The target is odorant binding protein 25 from a scarab beetle (Scarabaeidae). Its site for the 70-residue minibinder examined here combines a helical surface with a hydrophobic N-terminal segment and a lysine-rich C-terminal end.

Target sequence: MEKIILLMCILSLEDVQAFSSDNQNQAITKCIQKTGVDESIVTRMGVTLDIPDNSVVKKFLACLNKKLGFQNEEGDMLFDNLRGNLVGMSSEEVNSTVSTCKQVKGTNSIENSYLVTKCIFRKIKSIIKLKKRK

Starting binder sequence: MSSEEYAELFINEEGFRLLMQRLKSGPPEEARELVRLFREFLEDMKEAGYRIPESQEEEFRKLAAEIEEQ

Predicted starting complex, target first:
Amino acid sequence: MEKIILLMCILSLEDVQAFSSDNQNQAITKCIQKTGVDESIVTRMGVTLDIPDNSVVKKFLACLNKKLGFQNEEGDMLFDNLRGNLVGMSSEEVNSTVSTCKQVKGTNSIENSYLVTKCIFRKIKSIIKLKKRK
Amino acid sequence: MSSEEYAELFINEEGFRLLMQRLKSGPPEEARELVRLFREFLEDMKEAGYRIPESQEEEFRKLAAEIEEQ
Repeated sequence: MEKIILLMCILSLEDVQAFSSDNQNQAITKCIQKTGVDESIVTRMGVTLDIPDNSVVKKFLACLNKKLGFQNEEGDMLFDNLRGNLVGMSSEEVNSTVSTCKQVKGTNSIENSYLVTKCIFRKIKSIIKLKKRK
Repeated sequence: MSSEEYAELFINEEGFRLLMQRLKSGPPEEARELVRLFREFLEDMKEAGYRIPESQEEEFRKLAAEIEEQ
């Protein structure tokens, strides 16, 4: 889910391609299959940027983040890779997001994935609200 | 360093296909809610300065009109 929204904000007429769209599509499909998460929940998260406190959703996010290289096998969130995929945001916006969301830690791999993803989505929503002001 | 003047919204193909499929085949109440939510999302993105890919916006617009007509 986080990847769907990040990809929706990733813009390139040049060479911004941290991950191919095929890789991202495969990761979404495989993680839905692996976790059994309801597709309607995935769709709603992509549209609203709201992540429910739901165990299957958290497993889906952990699966997705690992497949896309944003989380390692030990469960650590890889902020250097995450930073590279916050395209469409200024360096200051990216730095603020990473600085804030680095402070979030869960008790295990699945909670780490959930809490950091939720933090990033909240920052994205805040940044979009600021950009809407003329 | 990319230019910010290339601000086209990228909508993930699988995410968009899942949304369109849910609009076509899901419960009518959910479909109407998703239309409202996605329209709001697209308007928010446009107001934030992003261009929406025309083919995806057109596909959504046609399907949304069908759903709203009942």

All structures and effects on binding described here come from a structure prediction model, not from laboratory measurement.

In the starting design, binder helix 1 runs past target Asn25, Ile28, Glu39 and Thr43. Helix 2 lays hydrophobic side chains against target Met8, Val47 and Thr48, between salt bridges to target Arg44 and Lys132. Each variant mutates the current lead, initially the starting design, and is compared with it.

The p.Glu4Arg + p.Glu33His variant is a predicted loss for binding. Binder Glu4 is a loop residue with no stable target contact, whereas Glu33 in helix 2 forms the salt bridge to target Arg44. The variant cannot be placed reliably on the target. A mostly neutral histidine would plausibly weaken that pairing, but neither mutation is isolated.

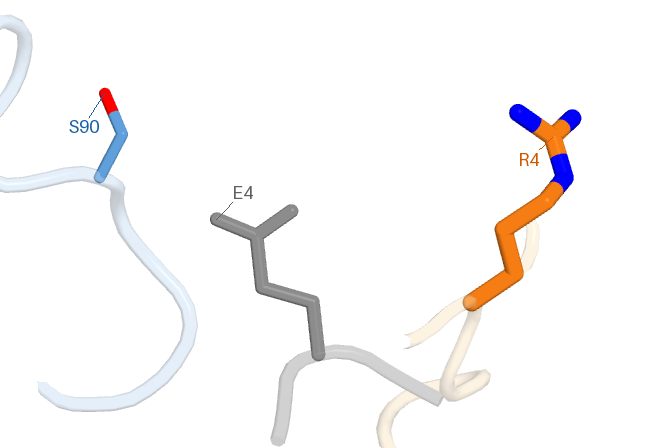
Close-up of p.Glu4Arg overlaid on the earlier pose near target Ser90, with the old side chain gray, the new one orange and target residues blue. In every panel, a dashed line is a polar contact in that particular model; the text follows the consensus of the predictions, so the two can differ.

The model estimates that p.Glu8Lys + p.Tyr50His + p.Arg51Val greatly diminishes binding. All three binder positions lie in loops, and only Tyr50 reaches the target, grazing Gly88 and Lys131. No dependable complex emerges, and these sparse contacts do not explain so large a loss.

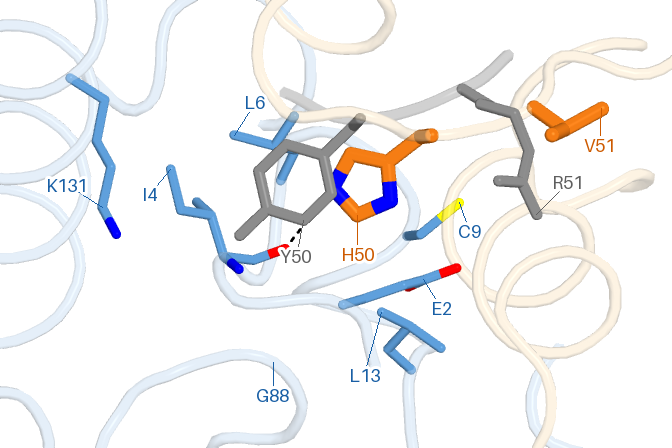
The p.Tyr50His + p.Arg51Val mutations, with target residues including Ile4, Leu6, Gly88 and Lys131.

For p.Leu9Ile + p.Phe10Pro + p.Arg22Glu, the computed verdict is an impaired binder. In the current lead, loop residue Leu9 has no consistent partner, Phe10 brushes target Leu7 and Leu11, and Arg22 in helix 1 rests on target Ser40. The variant's placement is uncertain. Glutamate at 22 might be repelled by nearby target Glu39, although its effect cannot be separated from the others.

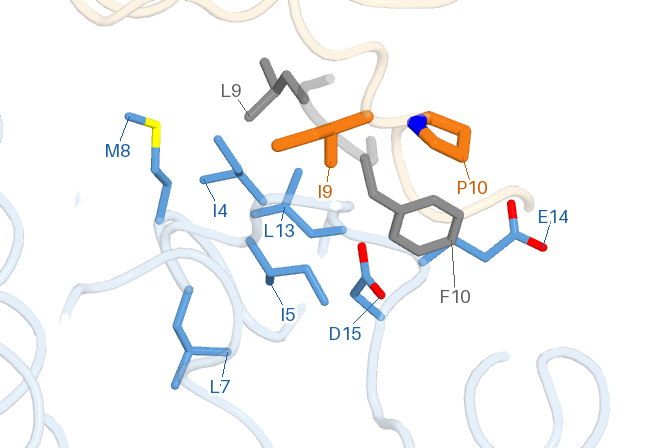
The p.Leu9Ile + p.Phe10Pro mutations, with target residues including Ile4, Ile5, Leu7 and Met8.

It would seem that p.Phe10Ala + p.Tyr50Lys leaves predicted affinity much lower. Both mutations remove aromatic rings from binder loops, one lightly touching target Leu7 and Leu11, the other target Gly88 and Lys131. With no reliable binding mode for the variant, it is unclear which change matters.

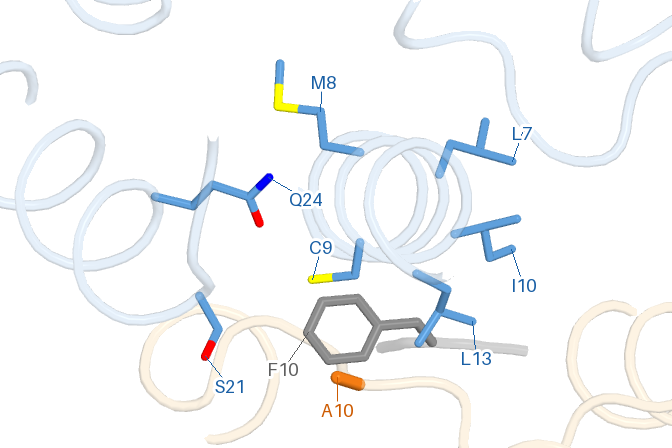
The p.Phe10Ala mutation, with target residues including Leu7, Met8, Ser21 and Gln24.

With p.Ile11Glu + p.Arg22Lys + p.Glu33Ile, modelled binding moves sharply downward. The variant puts a charge where binder Ile11 skims target Leu7, alters the side chain lying on target Ser40, and removes the acid paired with target Arg44. Its own contacts are unresolved, but the missing salt bridge is a plausible contributor.

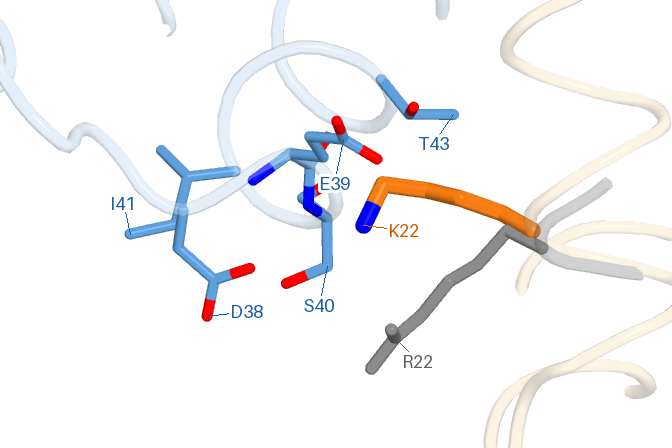
The p.Arg22Lys mutation overlaid on the earlier pose, near target Glu39, Ser40 and Thr43.

The binder bearing p.Glu4Lys + p.Arg22Lys + p.Ala48Asn is predicted to hold the target far less well than the current lead. Binder Glu4 has no regular contact, Arg22 meets target Ser40, and Ala48 in helix 2 just reaches target Ile128, Lys131 and Lys132. A larger, polar asparagine may fit poorly there, but no trustworthy pose is available to check this.

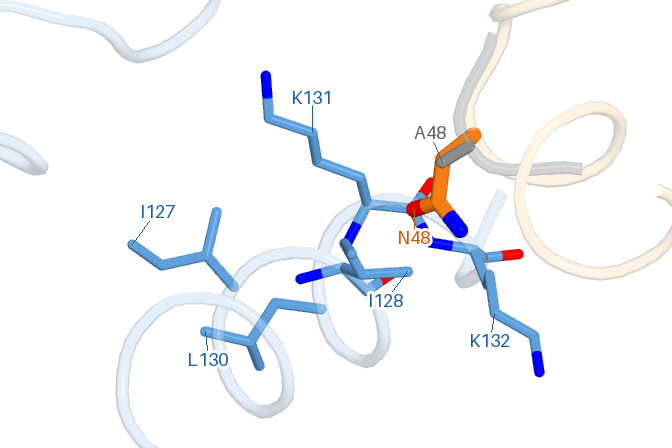
The p.Ala48Asn mutation overlaid on the earlier pose, near target Ile128, Lys131 and Lys132.

The p.Gly15Met mutation is a predicted gain for binding. Binder Gly15 in helix 1 makes no lasting contact, whereas methionine packs against target Ile28 and Val42. Its flexible, nonpolar side chain probably fills vacant space between these hydrophobic residues, and replacing glycine may also steady the helix. This variant becomes the current lead.

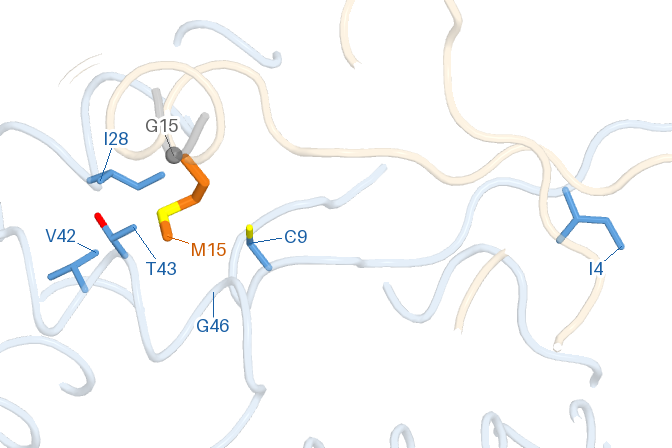
The p.Gly15Met mutation, with target residues including Cys9, Ile28, Val42 and Thr43.

The model estimates that p.Gln21Asn + p.Leu34Phe boosts binding. Binder position 21 in helix 1 has no stable contact in either form. In helix 2, Leu34 meets only target Thr43, while Phe34 also covers target Arg44, and binder Glu30 gains a hydrogen bond to target Ser40. The broad ring is the likelier cause, though it is not tested alone. Both mutations are carried forward.

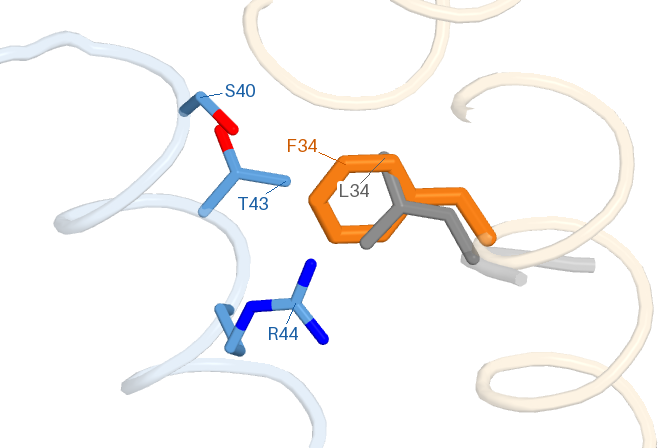
The p.Leu34Phe mutation, with target Ser40, Thr43 and Arg44.

For p.Glu8Leu + p.Leu37Asn + p.Arg51Val, the computed verdict is a severely impaired binder. Of the three binder residues, only Leu37 in helix 2 has a consistent partner, target Thr48. The variant finds no well-defined pose. Asparagine is polar and a poor helix former, so it may disrupt this packing, but the loop mutations could also contribute.

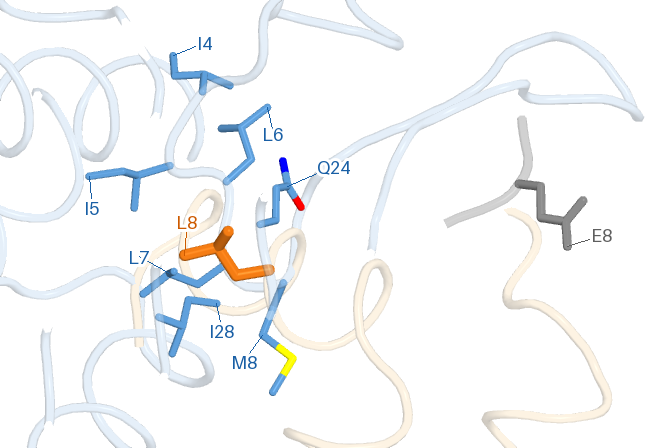
The p.Glu8Leu mutation overlaid on the earlier pose, with target Ile4 through Met8, Gln24 and Ile28.

The p.Arg22Gln mutation appears to leave predicted affinity lower. Binder Arg22 now only grazes target Ser40 and Thr43, whereas glutamine packs against both and hydrogen-bonds to Thr43. However, binder Leu19 loses its packing with target Thr43, as does binder Phe38 with target Met8. The new polar contact may not repay the nonpolar contacts lost elsewhere.

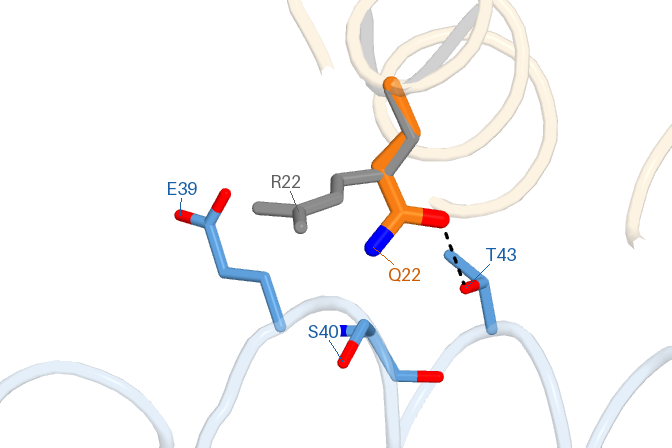
The p.Arg22Gln mutation, with target Glu39, Ser40 and Thr43.

With p.Glu8Leu + p.Glu30Thr, modelled binding falls steeply. Binder Glu8 has no fixed partner, but Glu30 in helix 2 hydrogen-bonds to target Ser40, which the shorter threonine may not reach. The complex is too uncertain to confirm this, and both earlier variants that replace Glu8 also fare very poorly.

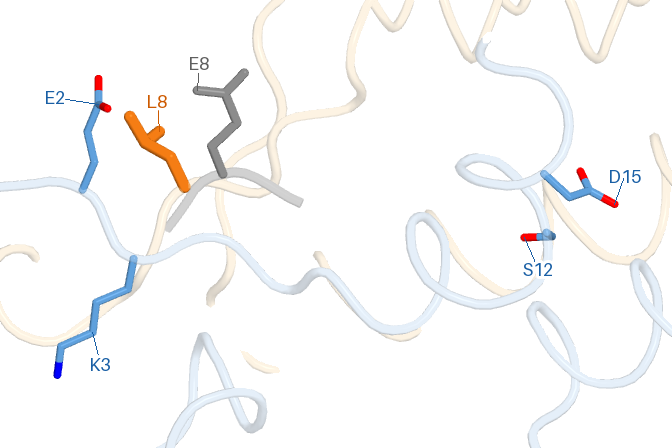
The p.Glu8Leu mutation, with target Glu2, Lys3, Ser12 and Asp15.

The binder bearing p.Glu14Gln + p.Glu33Asp is expected to bind less well than the current lead. Asp33 keeps the salt bridge to target Arg44. In helix 1, Gln14 gives up the glutamate's hydrogen bond to target Thr29 and bonds to the backbone of target Asn25, Ala27 and Ile28. The binder shifts, and its Asn12 loses hydrogen bonds to target Gln24 and Asn25. The loss may stem from position 14, but neither mutation is isolated.

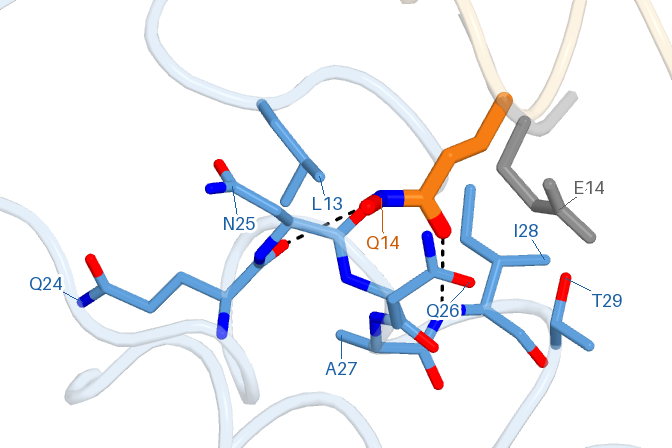
The p.Glu14Gln mutation, with target Leu13 and Gln24 through Thr29.

The p.Met15Lys + p.Arg22Tyr + p.Phe38Tyr variant is a large loss for predicted binding. In the current lead, Met15 lies against target Ile28 and Val42, Arg22 brushes target Ser40 and Thr43, and Phe38 in helix 2 rests on target Met8 and Val47. The variant cannot be positioned with any certainty. Burying a charge at 15 or a hydroxyl at 38 among nonpolar residues is probably costly, though the individual effects are unknown.

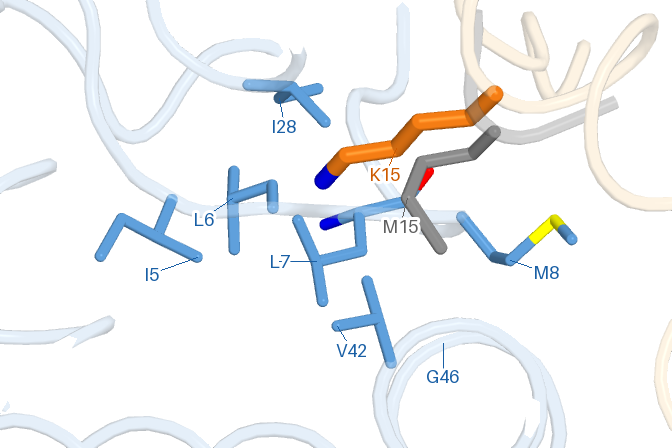
The p.Met15Lys mutation overlaid on the earlier pose, near target Met8, Ile28, Val42 and Gly46.

The model estimates that p.Phe41Trp + p.Glu47Val + p.Tyr50Ile diminishes binding. In binder helix 2, Trp41 retains the contacts with target Met8 and Val47, while the new binder Val47 lies against target Lys131 and Lys132 without the former salt bridge to Lys132. Loop residue Ile50 gives up the tyrosine's packing on target Lys131 and only skims target Gly88. Poorer pairing with these lysines may be responsible, although the pose also moves, rearranging hydrogen bonds at binder Asn12 and Glu14.

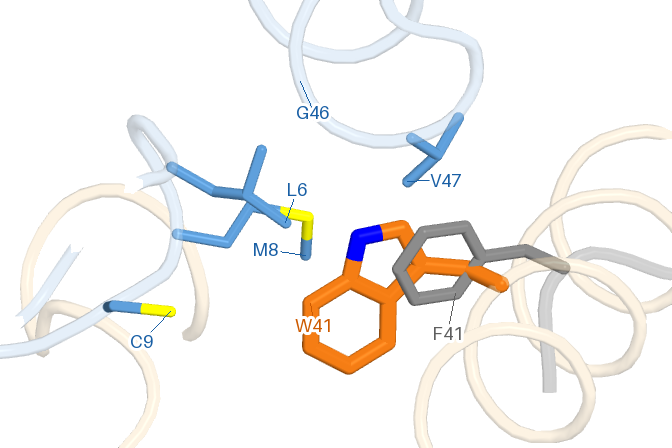
The p.Phe41Trp mutation, with target Leu6, Met8, Cys9, Gly46 and Val47.

For p.Phe10Pro + p.Arg22Gln + p.Gln56Arg, the computed verdict is an improved binder. Where binder Phe10 grazes target Met8, Ser21 and Gln24, proline packs against target Ile4. Gln22 settles on target Ser40, and position 56 in helix 3 has no stable contact in either form. The binder shifts, bringing its Leu9 onto target Ile5. Binder Glu14 trades a hydrogen bond with target Asn25 for one to the backbone of target Ile28, and binder Asn12 loses its bonds to target Gln24 and Asn25. New hydrophobic packing may explain the gain, but context appears to matter, since Pro10 and Gln22 each occur in an earlier losing variant. All three mutations are carried forward.

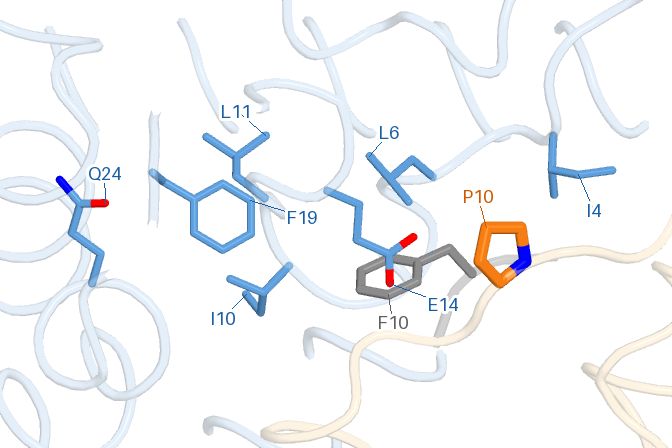
The p.Phe10Pro mutation, with target residues including Ile4, Leu6, Ile10 and Gln24.

It would seem that p.Asn12Pro leaves predicted affinity much lower. Binder loop residue Asn12 lightly touches target Ile10, Leu11, Ser12 and Ile28, whereas proline lies against target Met8. The pose changes, and binder Glu14 returns to target Asn25, losing its hydrogen bonds to the backbone of target Ile28 and Thr29. Proline's rigid ring may bend the loop in a way that displaces the start of helix 1.

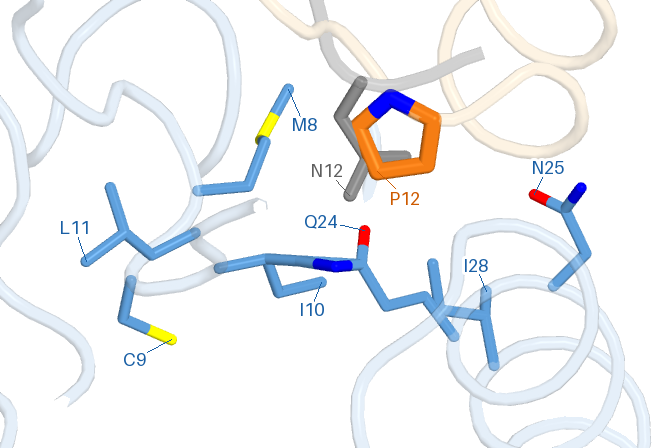
The p.Asn12Pro mutation, with target residues including Met8, Ile10, Asn25 and Ile28.

With p.Gln22His, modelled binding moves downward. Binder Gln22 contacts target Ser40, while histidine also reaches target Glu39 and Thr43. Elsewhere, binder Met15 parts from target Cys9 and binder Met45 from target Met8. Extra contact at 22 again seems to come at the expense of nonpolar packing, and the current lead is retained.

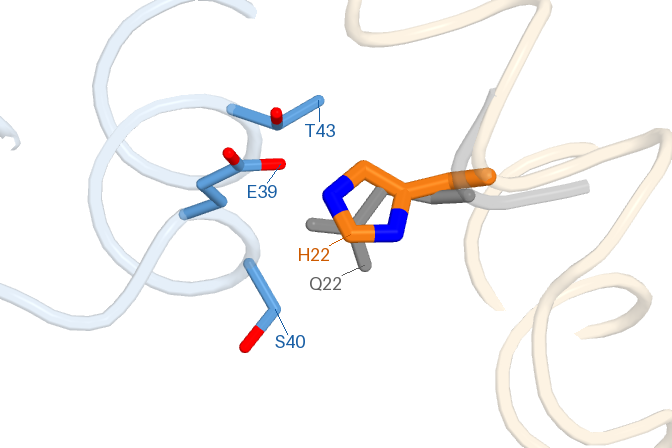
The p.Gln22His mutation, with target Glu39, Ser40 and Thr43.

The best design overall carries p.Phe10Pro + p.Gly15Met + p.Gln21Asn + p.Arg22Gln + p.Leu34Phe + p.Gln56Arg. It is predicted to bind far better than the starting design, and its interface is modelled with confidence.

Final binder sequence: MSSEEYAELPINEEMFRLLMNQLKSGPPEEAREFVRLFREFLEDMKEAGYRIPESREEEFRKLAAEIEEQ

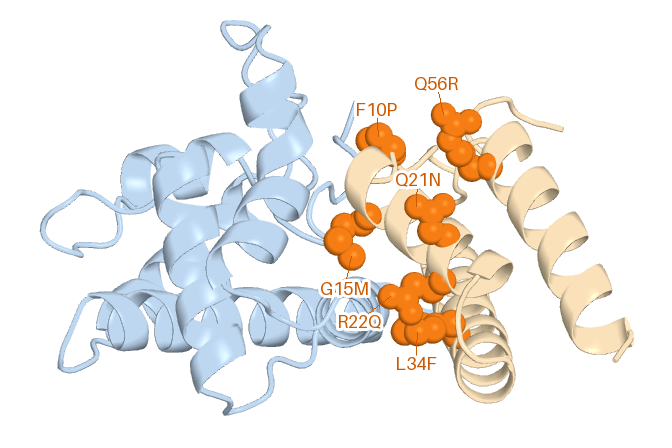
The whole final complex, with the target pale blue, the binder pale orange and side chains that differ from the start as orange spheres.

Against this target, the predictions favor a nonpolar binding face flanked by acidic residues. The clearest preference is for a hydrophobic side chain at binder position 15, where methionine reaches target Cys9, Ile28, Val42 and Thr43 and gives the only gain from a single mutation. Binder Leu19, Phe34, Leu37, Phe38, Phe41 and Met45 extend this face over target Met8, Thr43, Arg44, Val47 and Thr48, while binder Leu9 and Pro10 cover the target's N-terminal isoleucines. Support for Phe34 and Pro10 comes only from combined mutations.

Around that face, the favored design keeps Glu14 for hydrogen bonds to target Ile28 and Thr29, an acid at 33 for target Arg44, acids at 44 and 47 for target Lys132, and Tyr50 against target Lys131. The predictions disfavor proline at binder position 12 and histidine at 22. Less directly, they argue against charged or polar replacements at 15, 37 and 38, and against removing the interface acids, Tyr50 or Glu8, although the contacts offer no reason for the last. An added contact appears worthwhile mainly when the central nonpolar packing survives.